The binder covers a stretch of the small GTPase Rho1 where β-strands run alongside short helices. Aromatic and aliphatic side chains make up much of this surface, with polar and charged groups among them.

Target sequence: MSIQKKLIVVGDGACGKTCLLLAFAKDIYTEGYIPTVFETYVANIEADGKNVDLCLWDTAGQEDYARLRALQYPGTDVVLICFSVAWPDSLKNVYDRWWPEVKHFCPNVPILLIGTKSDIREDKQELTMLEQMKKRPVTREDAEAVAKRIRAMTYLECSAKTRFNIHTVFAEATRAAISQKKKRYKPNCVLI

The starting design, a helical minibinder of 64 residues: NSKKRFRKMILLQFAYNLFMEAFGKGLVSADEIEEAFEEMQKDENGEEVIKKIIKKLIELLKKQ

A model of the two together, with the target as the first chain:
């Protein structure tokens, strides 16, 4: 019998959230009408010897619909906040935009910080183009500092292009979702 | 139980996706979506309310 958990992915629209989900998820809907805006994914993953059904929620491309995006947060067991290693502004938005929203709607839910497109660090052509725009990739040190400020459980990098570290991201997210240690708050009237 | 909660969550996600498509086509308003989600998420409402809304959304999207 499997454990059932909900994962949501947030972050700026161009950071590759959908590609990350698709690189990992199994297709589970083969019948009836399939919506074109967001797709529902349920992936089965084993983590720490436990069988977990992970419901994957994607918020890609809906930055302007905060009221409607907020409808997706109830029941969330783990949040991935994503930014692109190629775009320093997307890391800035983790702290300025996405973390405040997640903290408000998903208090006490574990957060992982995910740097996507990590392959750019070894791509001479892309690095040259960034330098010409007087930009550079997000440094690991800057990303880890943001992870500390938002109290993320960890910082991980991945690349959907090379498929680097994709399974590790979801394995660590699943471990976070199943290892919620925070006990329910009890009033002082407990007899023991 | 947790299996009922998980089925409800999957149905809510399916309803959400249909609402977003209808919203993008101008067939529903954001206020209508929020009101529907308040109703669907009530603890006393089971899967039947959600399934009714899904059915209505599918019919709305088919009409053109």
């Amino acid at each position: 019998m499997s454990i059932q958990k909900k994962l949501i992915v947030v972050g700026d629209g161009a950071c590759g959230k959908t590609c990350l989900l698709l690189a990992f998820a199994k297709d589970i809907y083969t019948e009836g009408y399939i919506p074109t805006v967001f797709e529902t994914y349920v992936a089965n993953i084993e983590a720490d010897g436990k069988n977990v059904d992970l419901c994957l929620w994607d918020t890609a491309g809906q930055e302007d619909y905060a009221r409607l995006r907020a409808l997706q947060y109830p029941g969330t067991d783990v949040v991935l906040i994503c930014f692109s290693v190629a775009w320093p502004d997307s890391l800035k938005n983790v702290y300025d935009r996405w973390w405040p929203e997640v903290k408000h709607f998903c208090p006490n839910v574990p957060i992982l910080l995910i740097g996507t497109k990590s392959d750019i660090r070894e791509d001479k052509q892309e690095l040259t183009m960034l330098e010409q725009m007087k930009k550079r990739p997000v440094t690991r040190e800057d990303a880890e500092a943001v992870a500390k400020r938002i109290r993320a459980m960890t910082y991980l990098e991945c690349s959907a292009k090379t498929r680097f570290n994709i399974h590790t991201v979801f394995a660590e997210a699943t471990r976070a979702a199943i290892s919620q240690k925070k006990k329910r708050y009890k009033p002082n009237c407990v007899l023991i | 139980n947790s299996k009922k909660r998980f089925r409800k969550m999957i149905l809510l996600q399916f309803a959400y996706n249909l609402f977003m498509e209808a919203f993008g086509k101008g067939l529903v308003s954001a206020d209508e979506i929020e009101e529907a989600f308040e109703e669907m998420q009530k603890d006393e409402n089971g899967e039947e309310v959600i399934k009714k809304i899904i059915k209505k959304l599918i019919e709305l999207l088919k009409k053109q």

Nothing here has been measured at the bench: structures and outcomes alike are computed. Each variant is made from the best design so far, the incumbent, and compared with it.

## Variant 1: position 10

Leucine in place of Ile10, in the binder's first helix, is predicted to be harmless but no improvement. Leu10 rests on the target's Val42 and Cys55, but the starting design cannot be placed reliably on Rho1, so there are no earlier contacts to compare. Isoleucine stays.

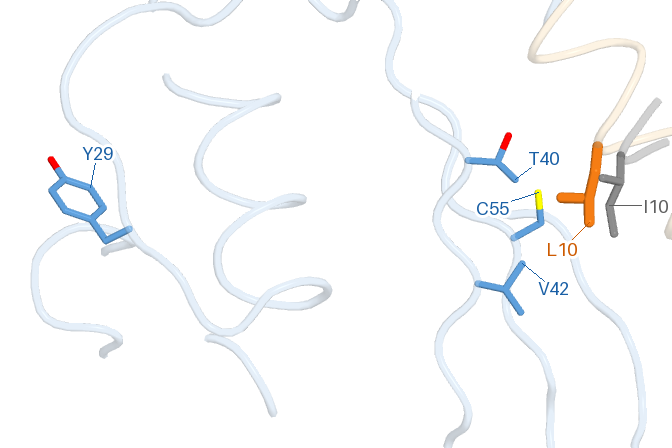
Leucine (orange) in place of Ile10 (gray), with target residues in blue, including Val42 and Cys55. In every panel, a dashed line is a polar contact in that particular model; the text follows the consensus of the predictions, so the two can differ.

## Variant 2: position 16

With methionine in place of Tyr16, predicted affinity rises. The binder now has a credible pose, with Met16 of the first helix against the target's Leu71 and Gln72. A slim, flexible side chain may fit there more easily than a rigid ring. This variant becomes the incumbent.

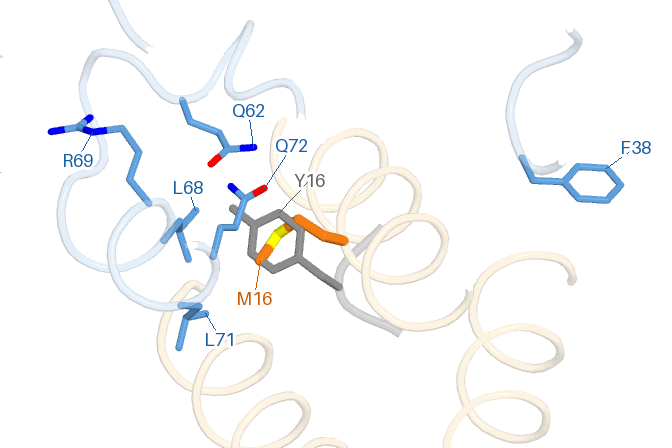
Methionine in place of Tyr16, near the target's Leu68, Leu71 and Gln72.

## Variant 3: position 13

Asparagine in place of Gln13, in the first helix, is predicted to be helpful and is kept. Both amides hydrogen-bond to the backbone of the target's Leu56 and lie against its Trp57, though asparagine gives up the contact with its Tyr41. Being one carbon shorter, it may make the same bond with less loss of freedom.

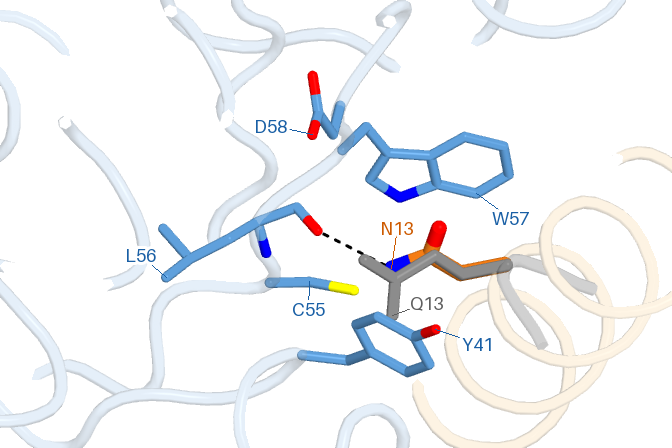
Asparagine in place of Gln13, beside the target's Tyr41, Leu56 and Trp57.

## Variant 4: position 3

Glutamate in place of Lys3 leaves predicted affinity about level. Near the start of the first helix, either side chain only brushes the target's Met1 and Gln4, which probably explains why reversing the charge matters so little. The incumbent stands.

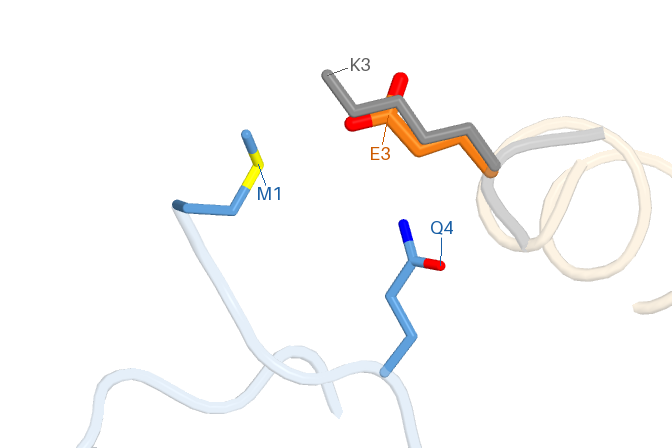
Glutamate in place of Lys3, with the target's Met1 and Gln4.

## Variant 5: position 41

Methionine in place of Gln41, in the second helix, is predicted to be harmless, and is not adopted. A hydrogen bond to the backbone of the target's Leu71 gives way to nonpolar contact with its Pro74, apparently an even trade.

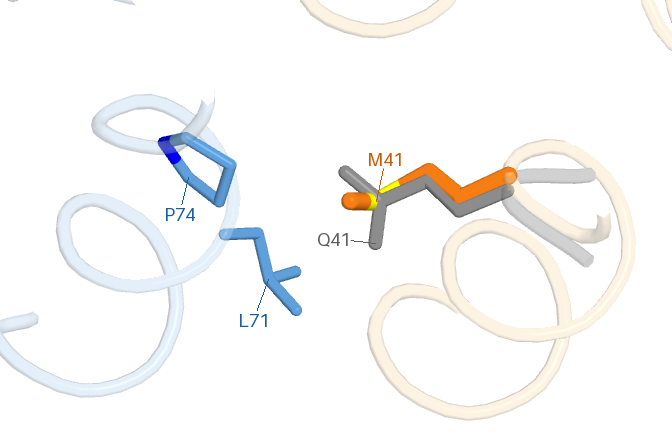
Methionine in place of Gln41, near the target's Leu71 and Pro74.

## Variant 6: position 38

Predicted affinity rises with isoleucine in place of Glu38, and the replacement is carried forward. The glutamate has no lasting contact with Rho1, and the isoleucine only grazes the target's Leu71, so the contacts hardly explain the gain. Removing a second-helix charge near a nonpolar patch may contribute.

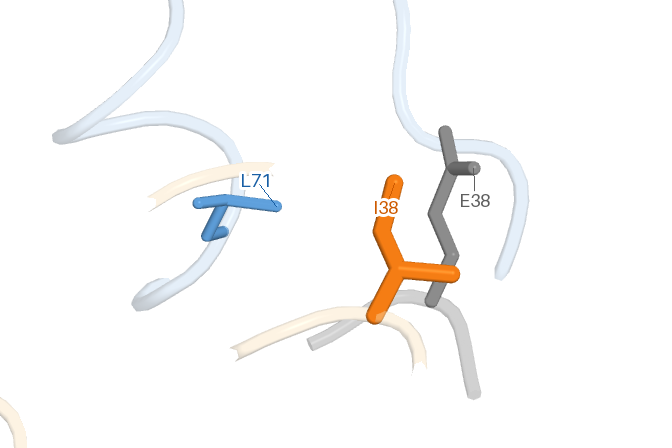
Isoleucine in place of Glu38, with the target's Leu71.

## Variant 7: position 24

Histidine in place of Gly24, late in the first helix, makes no clear difference to predicted affinity. Glycine has no stable partner, whereas histidine lies against the target's Gly61 and hydrogen-bonds to its backbone. The binder's Met20 shifts from that glycine to the target's Leu68, and the binder's Met16 gains contact with the target's Leu71. Extra contacts need not make a better design, and glycine stays.

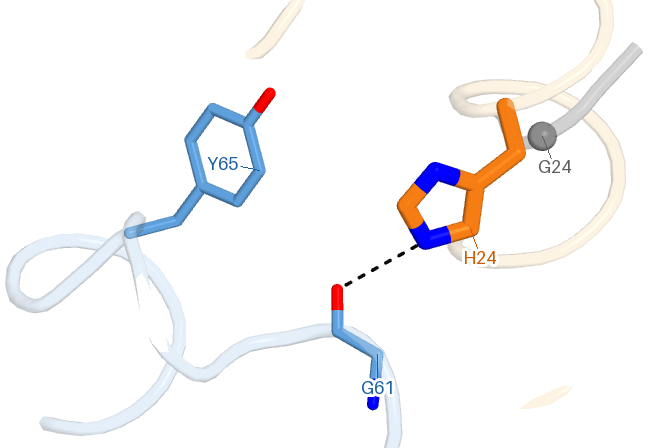
Histidine in place of Gly24, beside the target's Gly61 and Tyr65.

## Variant 8: position 12

Asparagine in place of Leu12 is predicted to be harmful. This first-helix leucine leans on the target's Trp57, which asparagine scarcely reaches. Losing nonpolar cover for the indole ring is the likely cost, despite a new contact between the binder's Phe14 and the target's Tyr41. Leucine is retained.

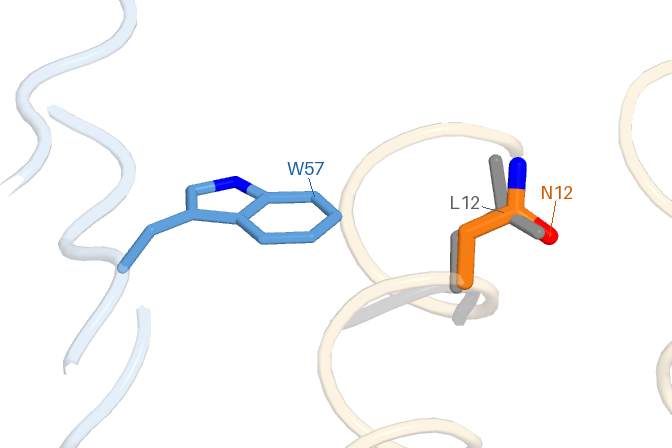
Asparagine in place of Leu12, with the target's Trp57.

## Variant 9: position 41

Methionine in place of Gln41, now in a binder carrying Ile38, again leaves predicted affinity about the same. This time methionine merely skims the target's Leu71. Glutamine's hydrogen bond to that residue's backbone is lost with little in exchange, suggesting that it contributes little. The incumbent is unchanged.

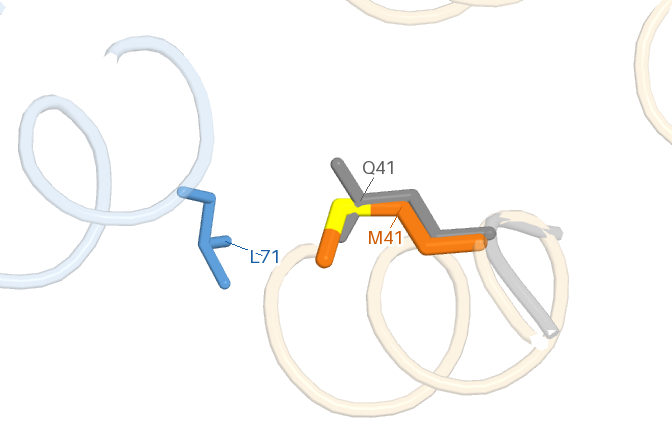
Methionine in place of Gln41, next to the target's Leu71.

## Variant 10: positions 3, 23 and 30

Glutamate in place of Lys3, leucine in place of Phe23 and glutamate in place of Ala30 are together predicted to be helpful, and all are kept. Glu3, like the lysine, hardly meets the target's Gln4, and Leu23 preserves the contact with its Tyr65. On the second helix, Ala30 touches only that tyrosine, while Glu30 also reaches the target's Arg67 and Leu68. The binder's Met20 moves from the target's Gly61 to its Tyr65. Glutamate's longer reach and its charge near an arginine could explain the gain, but no variant isolates this replacement.

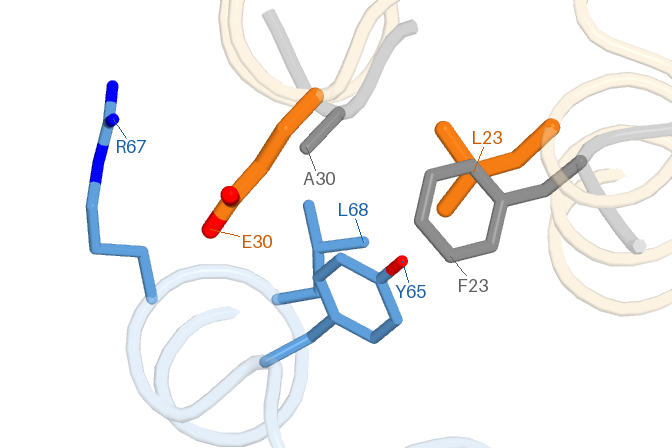
Glutamate in place of Ala30 and leucine in place of Phe23, with the target's Tyr65, Arg67 and Leu68.

## Variant 11: position 6

With leucine in place of Phe6, predicted affinity falls. From the first helix, the ring spans Gln4, Val42, Asp53 and Cys55 on the target's strands. Leucine loses the valine and cysteine, so it seems too small to bridge this patch. New contacts from the binder's Ser2, Arg7 and Asn17 do not compensate, and phenylalanine stays.

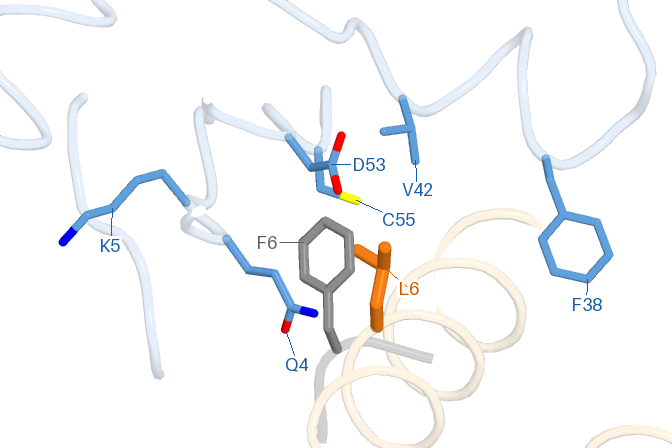
Leucine in place of Phe6, among the target's Gln4, Val42, Asp53 and Cys55.

## Variant 12: positions 10 and 34

Valine in place of Ile10 with alanine in place of Glu34 is predicted to be helpful, giving a new incumbent. Valine keeps isoleucine's contacts with the target's Phe38 and Val42. On the second helix, Glu34 forms a salt bridge with the target's Arg67 and touches its Leu71, whereas alanine simply sits against the arginine. These contacts do not explain the gain. Alanine's preference for helices might help, but neither replacement is tested alone.

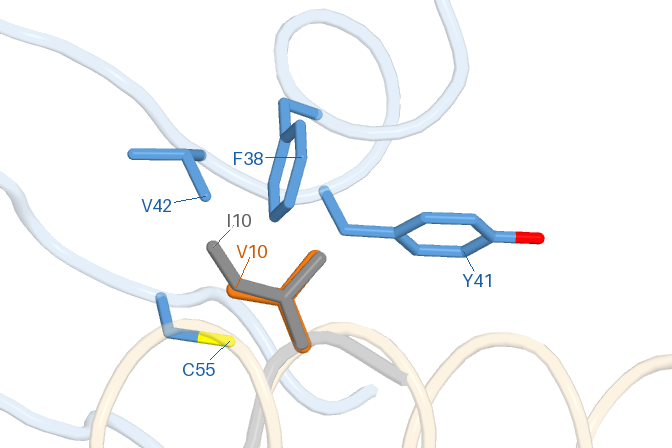
Valine in place of Ile10, near the target's Phe38 and Val42.

## Variant 13: position 49

Glutamate in place of Val49 is predicted to be harmless, with no gain. Neither residue makes sustained contact with Rho1 from this site on the third helix, and valine remains.

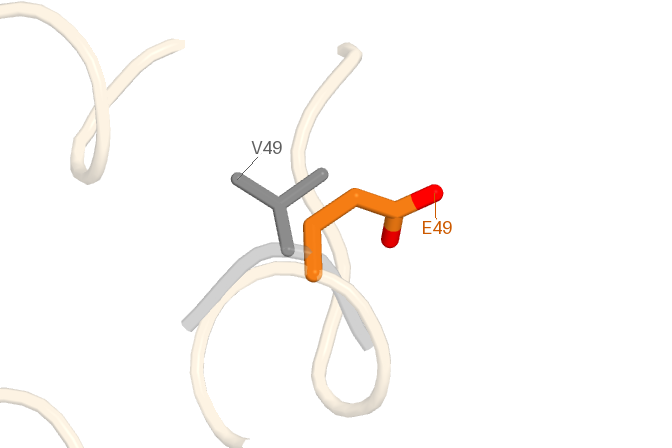
Glutamate in place of Val49, with no target residue near enough to draw.

## Variant 14: positions 9 and 17

Predicted affinity falls with tryptophan in place of Met9 and serine in place of Asn17, both in the first helix. Met9 lies against the target's Lys6, Cys55 and Trp57; tryptophan keeps the lysine but exchanges the others for the target's Gly75. Serine hydrogen-bonds to the target's Tyr41, where asparagine had packed. The bulky indole may fit methionine's niche poorly, though either replacement could be responsible. Neither is kept.

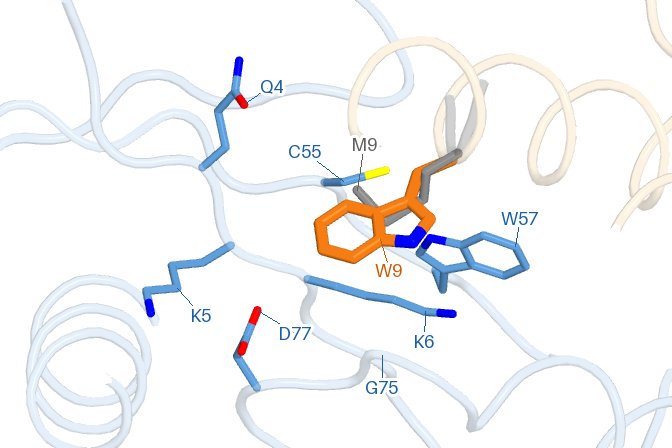
Tryptophan in place of Met9, among the target's Lys6, Cys55, Trp57 and Gly75.

## Variant 15: positions 6, 10 and 41

Methionine in place of Phe6, leucine in place of Val10 and glutamate in place of Gln41 are jointly predicted to be very harmful, so the incumbent stands. Met6 meets the same target residues as the ring did. Leu10 keeps the target's Val42 but trades its Phe38 for Cys55, and the binder's Leu11 picks up that phenylalanine. Glu41 loses the hydrogen bond to the target's Leu71 backbone.

Such modest shifts do not readily explain so large a fall. Losing the aromatic face, crowding position 10 and bringing a charge near the target's Leu71 and Pro74 are all possible causes.

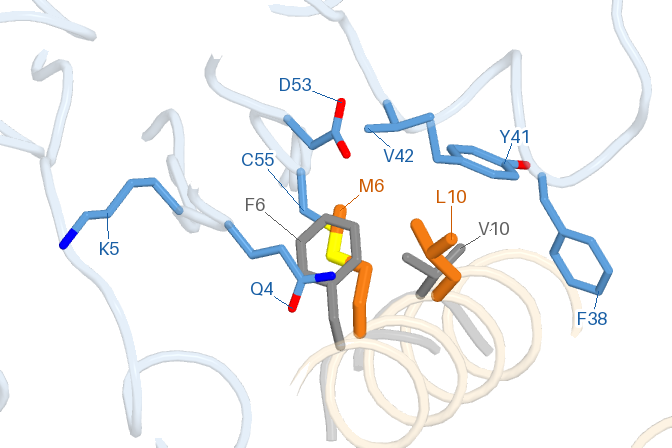
Methionine in place of Phe6 and leucine in place of Val10, near the target's Phe38, Val42 and Cys55.

## Variant 16: position 30

Methionine in place of Glu30 lowers predicted affinity and is discarded. In the incumbent, glutamate lies against the target's Tyr65 and Leu68; methionine keeps the leucine but swaps the tyrosine for the target's Arg67. The binder's Asn13 and Phe14 also lose the target's Tyr41, and Met20 of the binder loses the target's Gln62, although the binder's Met16 gains contacts. Length alone seems insufficient here, and the negative charge may matter.

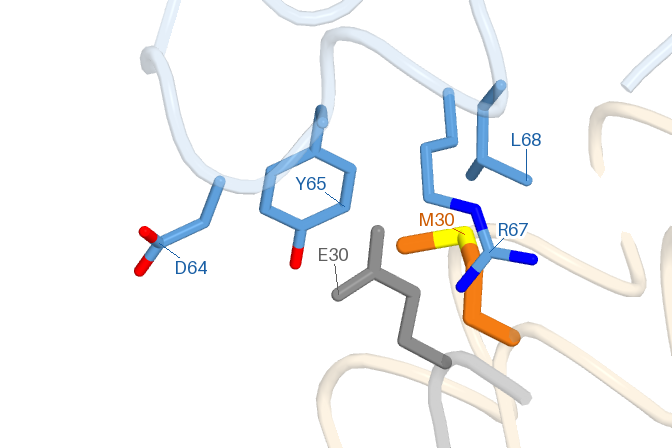
Methionine in place of Glu30, beside the target's Tyr65, Arg67 and Leu68.

## Variant 17: positions 20, 30 and 37

With glutamate in place of Met20, glutamine in place of Glu30 and leucine in place of Phe37, predicted affinity falls steeply. In the incumbent, Met20 covers the target's Gln62 and Tyr65, Glu30 its Tyr65 and Leu68, and Phe37 its Trp57 and Leu71. The variant has no trustworthy pose, so its contacts are unknown. Disturbing both binding helices at once plausibly undoes the fit, but the blame cannot be divided. None of the replacements is kept.

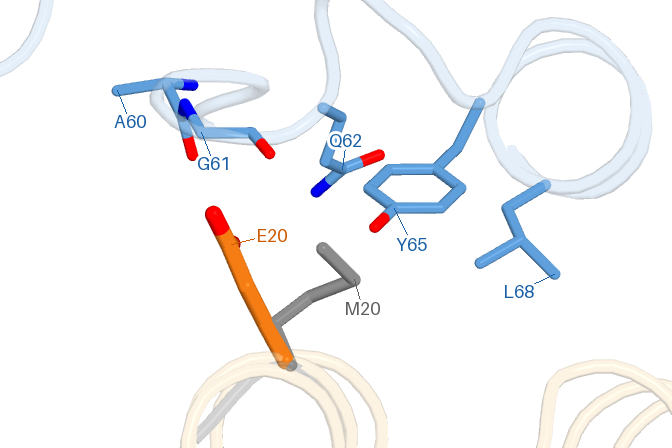
Glutamate in place of Met20, laid onto the incumbent's pose near the target's Gln62, Tyr65 and Leu68.

## What Rho1 wants from a binder

The best design overall is variant 12, with predicted affinity far above the start and a confidently modelled interface. It carries Glu3, Val10, Asn13, Met16, Leu23, Glu30, Ala34 and Ile38.

Final sequence: NSEKRFRKMVLLNFAMNLFMEALGKGLVSEDEIAEAFIEMQKDENGEEVIKKIIKKLIELLKKQ

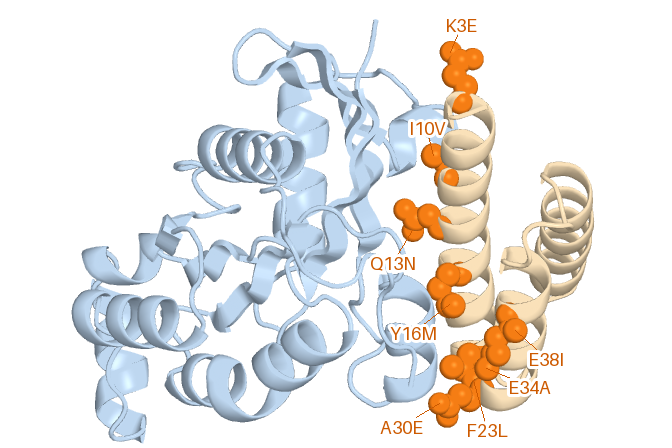
The final complex, with Rho1 pale blue, the binder pale orange and side chains that differ from the start as orange spheres.

The predictions favor a largely nonpolar first helix. The binder's Phe6 spans the target's strands, Val10 meets the target's Phe38 and Val42, and the binder's Met9 and Leu12 cover the target's Trp57. Among them, a short amide at position 13 bonds to the target's backbone. Further along, the binder's Phe14 and Asn17 meet the target's Tyr41, while flexible nonpolar side chains at 16, 20 and 23 reach its Gln72, Gln62 and Tyr65.

On the second helix, they favor glutamate at 30, against the target's Tyr65 and Leu68. The binder's Asp31 pairs with the target's Arg67, and a small residue suffices at 34. Nonpolar residues at 33, 37 and 38 cover the target's Leu68, Trp57 and Leu71.

The replacements tried singly at binder positions 3, 24, 41 and 49 change little. The predictions argue against a smaller side chain at 6, a polar one at 12 and methionine at 30. Tryptophan at 9 and glutamate at 20 or 41 also deserve caution, though they are seen only alongside other replacements.